The surface covered by this binder was a patch of helices and neighbouring loops on an NTP pyrophosphohydrolase MazG-like domain-containing protein, with nonpolar and charged side chains lying close together. The binder was a nanobody, numbered here sequentially rather than by an antibody scheme. All structures and binding outcomes were computed, and none came from an assay.

Target sequence: MEFKELQDQITKIFLANLERDDIKISEGYLLTKLTEELGEFMQSYLIHKRDCRPSKYLSTEESKKEMAKELSDVLGLVFVIAKAFDLDIEEAITKKWITREWINKK

Starting nanobody: EVQLVESGGGLVQPGGSLRLSCAASGYINPLYSMGWYRQAPGKGREFVAAIFFTGRTNYADSVKGRFTISRDNSKNTVYLQMNSLRAEDTAVYYCAATSIVTGKPHYWGQGTQVTVSS

Predicted structure:
């Protein structure tokens, strides 16, 4: 699947879920939600390290599944935010990380 | 970049019908709604109708029950069916693509004239 196609599908699913739940989308909502998802990922990391109450313990395998789910939520929000601000995140990744033309300036 | 092109305007008698079309060239971000605004002489642009990617629609009170917005995704085109037209509906009708995140129109067509006159 191409990067922009994946991003587009995630954005469509995200919007459909918000409409199902009667949530109005806004820049503030998206940025707040990203912060929330980062926190949920960090919580799953604490569970993976068992730095939490024993009632929350999961097996190593199950805690890694939860980390993957929460990290995917973080990535999904990044994709939606890029669309909300009309940012070409694929270009940014390419020019900063891959070709490094945004870093190798004179 | 998106270009919006309206068509279907014209002269019609009160009680008549017209169908406006708005063809979009290029990709429209799913976080944009497509819609129609109108501007009568000497007045500001006012909202008429919008259709969201999910299919949900929204209408100005003055046109509810008379106008229907729809879209054909295969042709990247949005339609405004205008029934029971009144003299007060006389205006230039503009197609617009509006960010649902900010509520601000980002792309505009050049407009098509609708005149309702006996």
């Amino acid at each position: 699947m191409e990067f922009k196609e994946l991003q587009d599908q995630i954005t469509k699913i995200f919007l459909a879920n918000l409409e199902r739940d009667d949530i109005k989308i806004s820049e503030g909502y998206l940025l707040t939600k990203l912060t929330e998802e980062l926190g949920e990922f960090m919580q799953s990391y604490l569970i993976h390290k068992r730095d939490c109450r024993p009632s929350k313990y999961l097996s190593t395998e199950e805690s890694k599944k939860e980390m993957a789910k929460e990290l995917s939520d973080v990535l999904g929000l990044v994709f939606v935010i890029a669309k909300a601000f009309d940012l070409d995140i694929e270009e940014a990744i390419t020019k900063k990380w891959i070709t490094r033309e945004w870093i190798n300036k004179k | 970049e998106v270009q919006l092109v309206e068509s279907g305007g014209g002269l019609v008698q009160p009680g008549g019908s017209l169908r406006l079309s708005c063809a979009a060239s290029g990709y429209i971000n799913p976080l944009y709604s497509m819609g129609w605004y109108r501007q009568a002489p000497g007045k500001g642009r006012e909202f008429v109708a919008a259709i969201f990617f999910t299919g949900r629609t929204n209408y100005a009170d003055s046109v509810k029950g008379r106008f229907t917005i729809s879209r054909d995704n295969s042709k990247n085109t949005v339609y405004l069916q205008m029934n029971s037209l009144r003299a007060e509906d006389t205006a230039v009708y503009y197609c617009a693509a509006t960010s649902i995140v900010t509520g601000k129109p980002h792309y505009w067509g050049q407009g098509t004239q609708v005149t309702v006159s006996s």

The starting design had no reliable pose on the target. It served as the initial running best, and each trial changed the running best and was compared with it.

The variant with serine in place of Asn29, in CDR1, was predicted to bind worse. Neither version settled convincingly on the target, so no contact could explain the difference, and asparagine stayed.

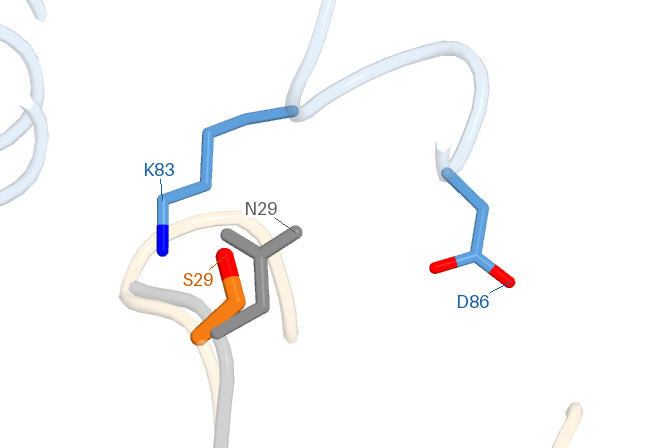
Serine in place of Asn29 near target Lys83 and Asp86, with the old side chain gray, the new one orange and target residues blue. Throughout, dashed lines are the polar contacts of just the one model drawn; the text follows the consensus of the predictions, so the two can differ.

Phenylalanine in place of Tyr32, also in CDR1, was expected to weaken the complex. The substitution removed only a hydroxyl, but with both poses uncertain, its role could not be read. Tyrosine was kept.

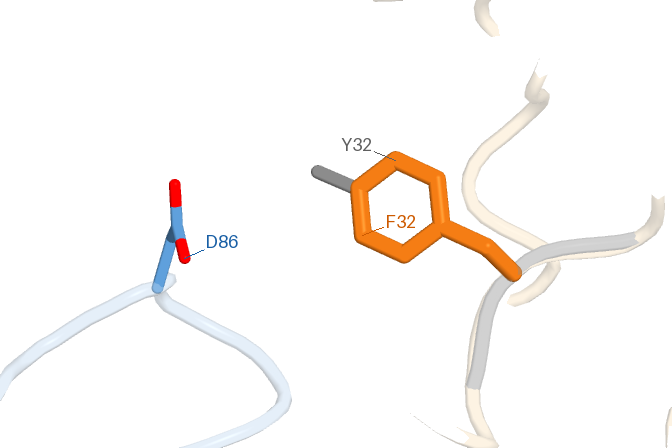
Phenylalanine in place of Tyr32, with target Asp86.

Asparagine in place of Ser99, in CDR3, seemed to help predicted binding. A credible pose emerged, with Asn99 hydrogen bonding to the target's Asp86 and the backbone of its Ala84. The amide plausibly reached partners that the shorter serine could not. This became the running best.

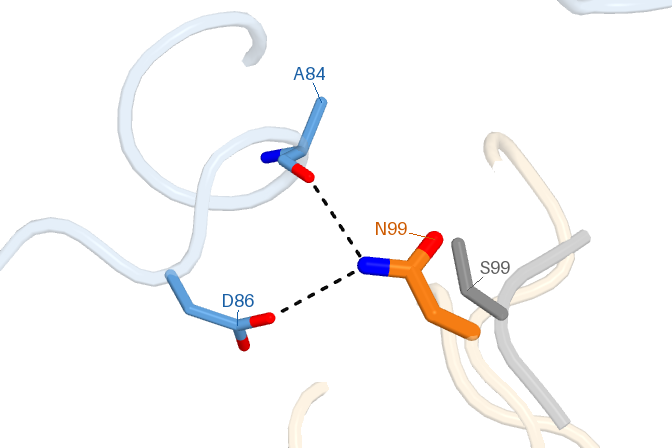
Asparagine in place of Ser99, with target Ala84 and Asp86.

For arginine in place of Asn29, the computed effect was strongly unfavorable. Asn29 had rested against the target's Lys83 and hydrogen bonded to its backbone, whereas the variant had no dependable pose. Since serine had also fared worse, the likely need was for asparagine's particular size and bonding geometry.

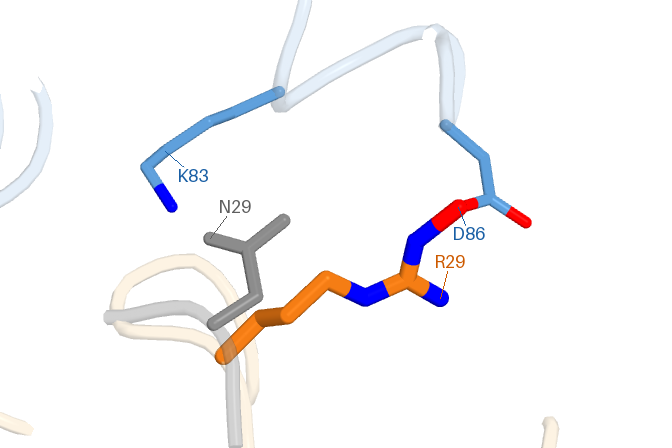
Arginine in place of Asn29, with target Lys83 and Asp86.

Leucine in place of Ile100, within CDR3, disfavored binding in the model. Ile100 had nestled against the target's Leu15 and Ile25, and with leucine the pose became uncertain. These side chains are isomers, so the position of the branch probably mattered. Isoleucine stayed.

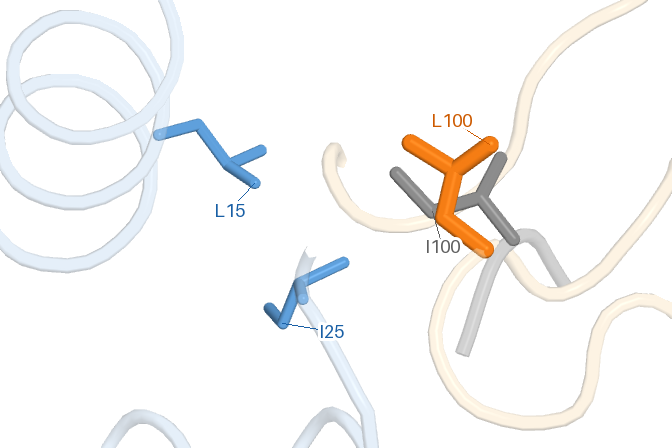
Leucine in place of Ile100, with target Leu15 and Ile25.

Methionine in place of Thr54, histidine in place of Asn99 and tryptophan in place of Val101 together greatly weakened predicted binding. In CDR2, Thr54 had touched the target's Leu15 and hydrogen bonded to its Glu19, while Val101 in CDR3 had lain against target Ile25, Ser26, Glu27 and Ala84. No reliable pose remained to preserve these contacts or those of Asn99. Every replacement was larger, suggesting crowding, but none could be blamed individually.

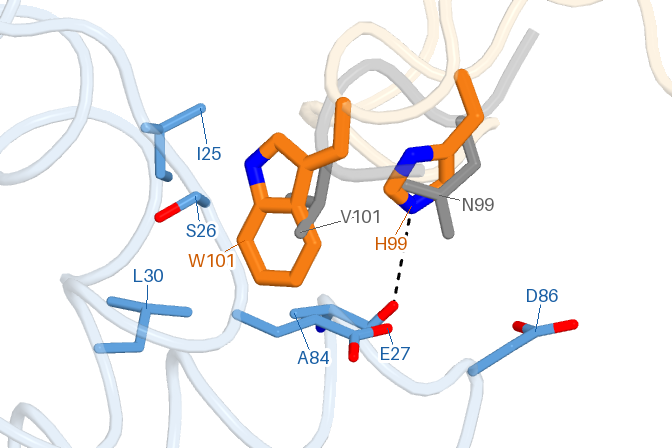
Tryptophan in place of Val101 and histidine in place of Asn99, with target Ile25, Ser26, Glu27, Leu30, Ala84 and Asp86.

The variant with tyrosine in place of Asn99 was predicted to bind worse. The pose that had included hydrogen bonds to target Ala84 and Asp86 became doubtful. A hydroxyl at the far end of a ring was probably a poor stand-in for a compact amide, so Asn99 remained.

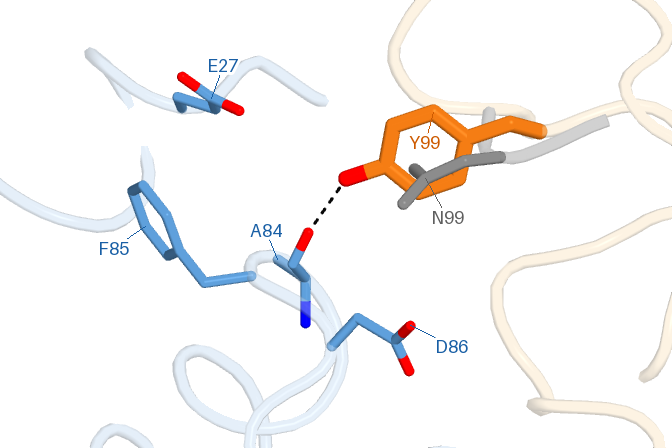
Tyrosine in place of Asn99, with target Glu27, Ala84, Phe85 and Asp86.

Glutamate in place of Asn29 was expected to weaken the complex. A negative charge might seem suited to the target's Lys83, but Asn29 had bonded to that residue's backbone, and the variant found no stable placement. With a smaller residue and both charges now rejected, the neutral amide appeared to be the better fit.

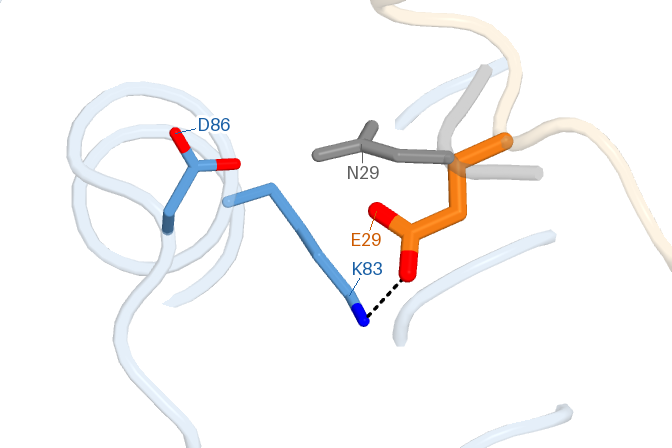
Glutamate in place of Asn29, with target Lys83 and Asp86.

Arginine in place of Phe52, in CDR2, seemed to help predicted binding greatly. Phenylalanine had made no consistent contact, whereas arginine formed a salt bridge with the target's Glu19. The binder's Asn29 also gained a hydrogen bond to target Asp86, and its Arg56 gained one to the backbone of Glu19. The new charge pair may therefore have steadied the whole interface. This became the running best.

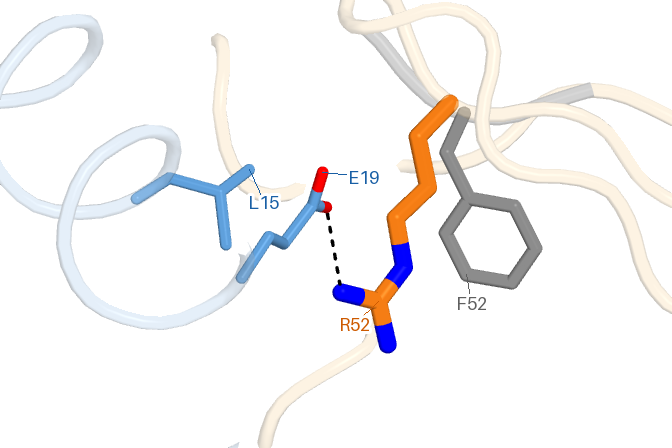
Arginine in place of Phe52, with target Leu15 and Glu19.

For aspartate in place of Leu31, in CDR1, the computed effect was strongly unfavorable. Leucine had sat among the target's Thr11, Leu15, Lys83 and Ala84, and aspartate left no trustworthy pose. Burying a carboxylate against largely nonpolar surfaces is costly, which probably explained the loss. Leu31 stayed.

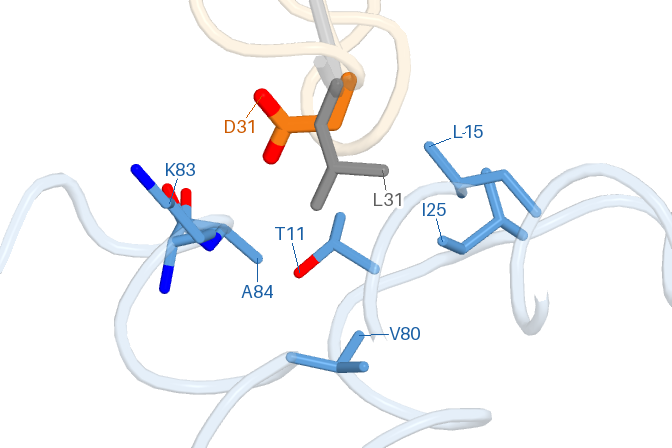
Aspartate in place of Leu31, with target Thr11, Leu15, Ile25, Val80, Lys83 and Ala84.

Serine in place of Asn29, serine in place of Thr54 and aspartate in place of Asn99 strongly disfavored binding in the model. The original residues had hydrogen bonded to target Lys83, Glu19, Ala84 and Asp86, and the variant could not be placed reliably. The binder's Asp99 might have repelled the target's Asp86, but serine at 29 had already fared worse alone, and the contributions could not be separated.

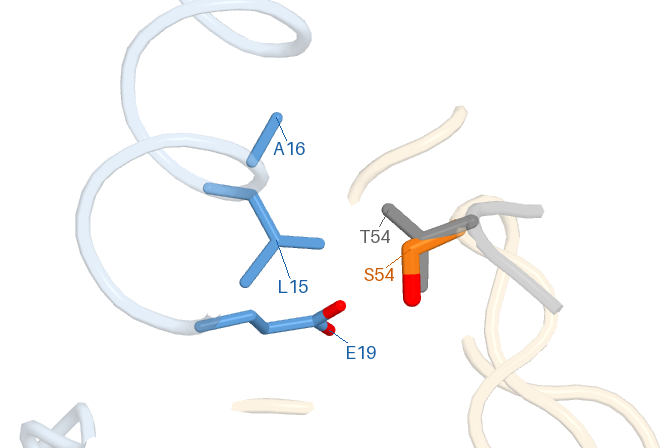
Serine in place of Thr54, laid onto the earlier design's pose, with target Leu15, Ala16 and Glu19.

Histidine in place of Phe53, in CDR2, left predicted binding about unchanged. Phenylalanine had leaned on the target's Lys12 and Leu15, while histidine kept only Lys12. The Leu15 contact from this position thus appeared dispensable. Without a gain, the running best kept Phe53.

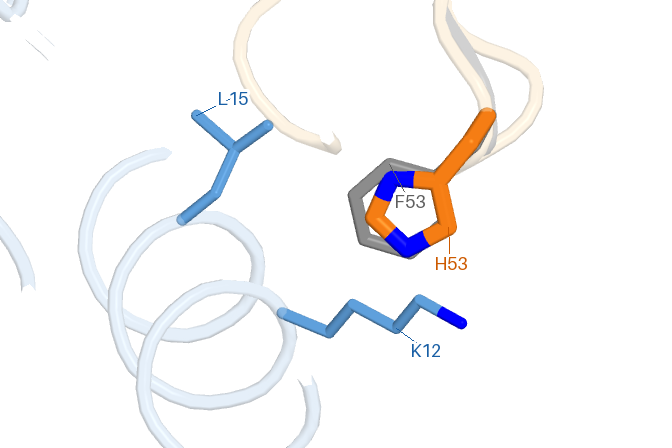
Histidine in place of Phe53, with target Lys12 and Leu15.

The variant with isoleucine in place of Leu31, tryptophan in place of Phe53 and serine in place of Thr54 was predicted to bind worse. On the target, Ile31 reached only Leu15, Trp53 only Lys12, and Ser54 kept the hydrogen bond to Glu19 but lost threonine's packing. The binder's Asn29 and Asn99 also let go of target Asp86, and Ile100 left Leu15. The interface seemed to have loosened broadly, with no single substitution identifiable as the cause.

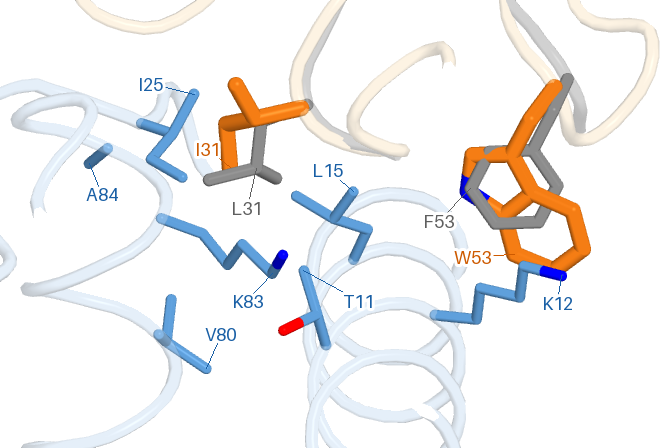
Isoleucine in place of Leu31 and tryptophan in place of Phe53, with target Thr11, Lys12, Leu15, Ile25, Val80, Lys83 and Ala84.

Isoleucine in place of Met34, lysine in place of Arg56 and asparagine in place of His106 were together expected to strengthen the complex. Position 34 in CDR1 made no lasting contact either way, and position 106 in CDR3 still only grazed target Asp86. In CDR2, Lys56 stayed against target Glu19 but gave up arginine's hydrogen bond to its backbone and salt bridge with Asp22. The binder's Leu31 newly reached target Ile25, though the contacts did not clearly explain the gain. All three substitutions passed into the running best.

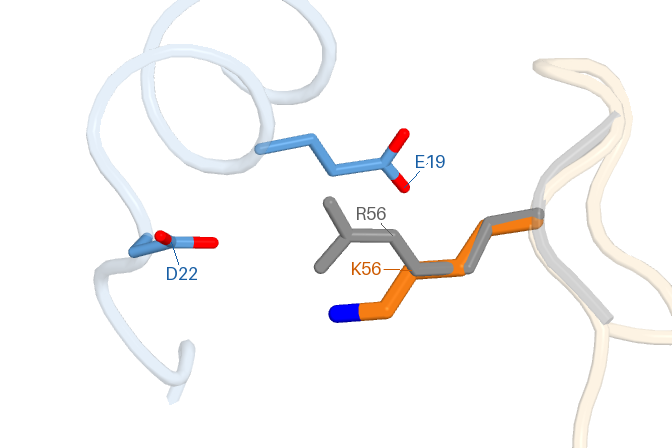
Lysine in place of Arg56, with target Glu19 and Asp22.

Methionine in place of Phe53, asparagine in place of Thr54 and leucine in place of Ile100 seemed to hurt predicted binding. Met53 held only the target's Lys12, Asn54 bonded to Glu19 without threonine's packing, and Leu100 merely brushed Leu15 and Ile25. The binder's Leu31, Lys56 and Asn99 lost contact with target Ile25, Glu19 and Asp86, respectively. Leucine at 100 had already done worse alone, so it probably contributed.

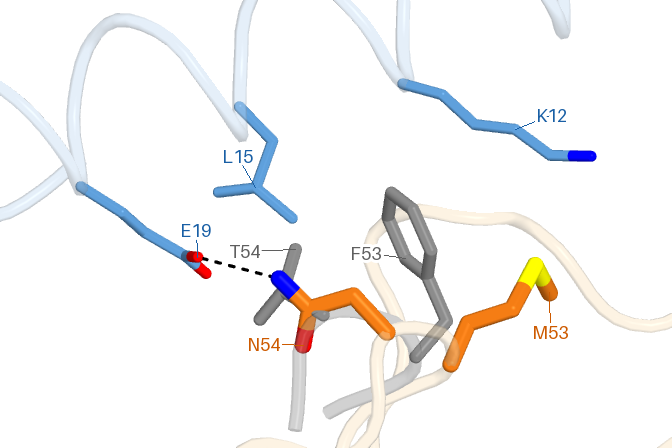
Asparagine in place of Thr54 and methionine in place of Phe53, with target Lys12, Leu15 and Glu19.

For phenylalanine in place of Tyr32, now tested in a design with a defined pose, the computed effect was unfavorable. Tyrosine had packed against the target's Asp86 and hydrogen bonded to it. Phenylalanine made no persistent contact, and the binder's Asn99 lost Asp86 too. The hydroxyl apparently helped organise the polar network around that carboxylate, and it was retained.

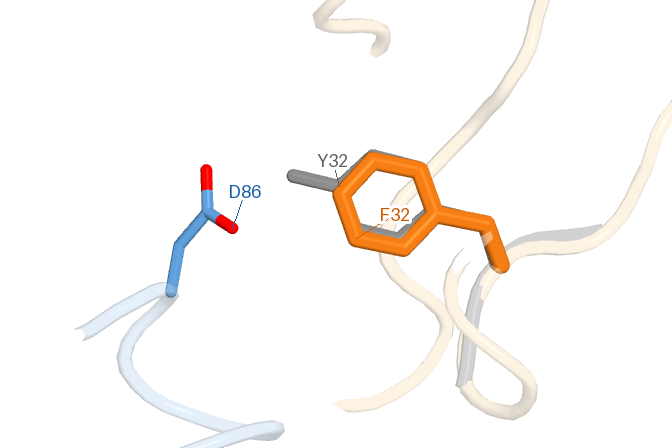
Phenylalanine in place of Tyr32, with target Asp86.

Lysine in place of Pro30, within CDR1, disfavored binding in the model. It touched the same target residues as proline, Asp8, Thr11 and Lys12, but the binder's Phe53 came away from Lys12 and Leu15. Proline's rigidity may have held the loops in register, or the added charge may have suited target Lys12 poorly. Pro30 stayed.

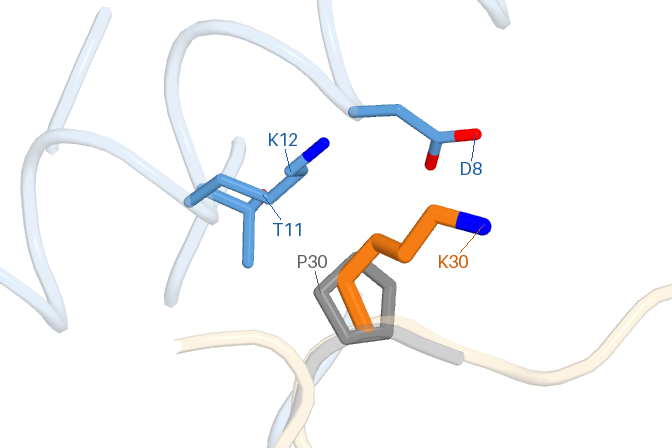
Lysine in place of Pro30, with target Asp8, Thr11 and Lys12.

Glutamate in place of Tyr32, leucine in place of Val101 and tyrosine in place of Thr102 greatly weakened predicted binding. Glu32 lost the target's Asp86, as did Asn99, and Leu101 no longer met target Glu27 or Leu30. Where threonine had only skimmed the surface, Tyr102 hydrogen bonded to target Glu27, which evidently did not compensate. Losing Tyr32 was a likely contributor, given the phenylalanine results, but was not isolated here.

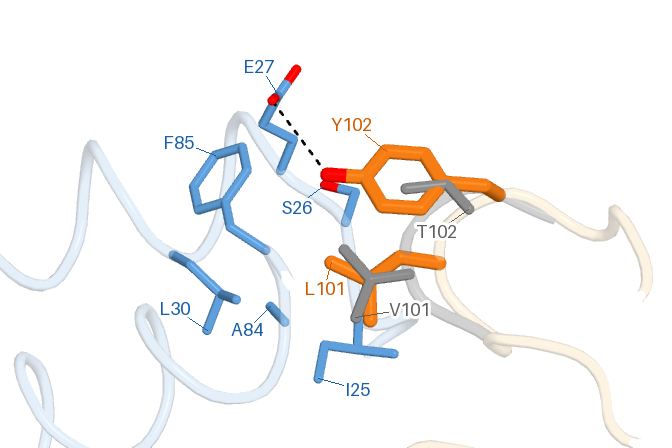
Leucine in place of Val101 and tyrosine in place of Thr102, with target Ile25, Ser26, Glu27, Leu30, Ala84 and Phe85.

The best design overall carried Ile34, Arg52, Lys56, Asn99 and Asn106. It was predicted to bind far better than the start, with moderate confidence in its modelled interface.

Final nanobody: EVQLVESGGGLVQPGGSLRLSCAASGYINPLYSIGWYRQAPGKGREFVAAIRFTGKTNYADSVKGRFTISRDNSKNTVYLQMNSLRAEDTAVYYCAATNIVTGKPNYWGQGTQVTVSS

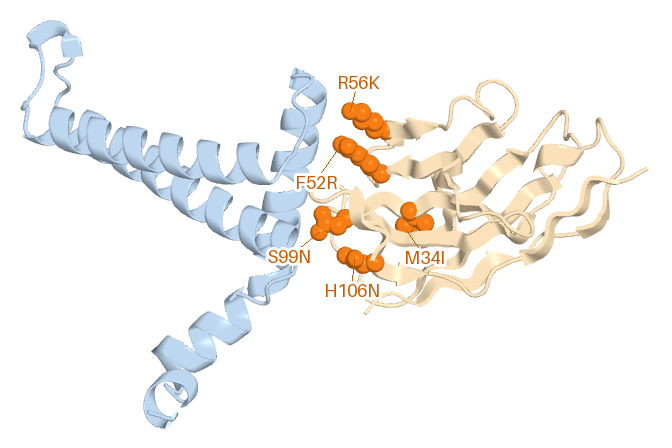
The final complex, with the target pale blue, the binder pale orange and side chains differing from the start as orange spheres.

For this target, the predictions favored a closely fitted nonpolar centre with polar anchors on either side. The binder's Leu31, Ile100 and Val101 covered the patch around target Leu15, Ile25 and Ala84. Target Glu19 was best served by a positive arginine at binder position 52, alongside Thr54 and Lys56. Around target Asp86 and the backbone of Lys83 and Ala84, the preference was for neutral hydrogen bond donors, namely Asn29, Tyr32 and Asn99. Pro30 suited the target helix bearing Asp8, Thr11 and Lys12, while the binder's Tyr27 bonded to Asp8 and Lys83 but was never varied. Position 53 tolerated histidine as well as phenylalanine. The predictions argued against charge at binder positions 29, 30 and 31, a ring at 99, altered branching at 100, and removal of the Tyr32 hydroxyl.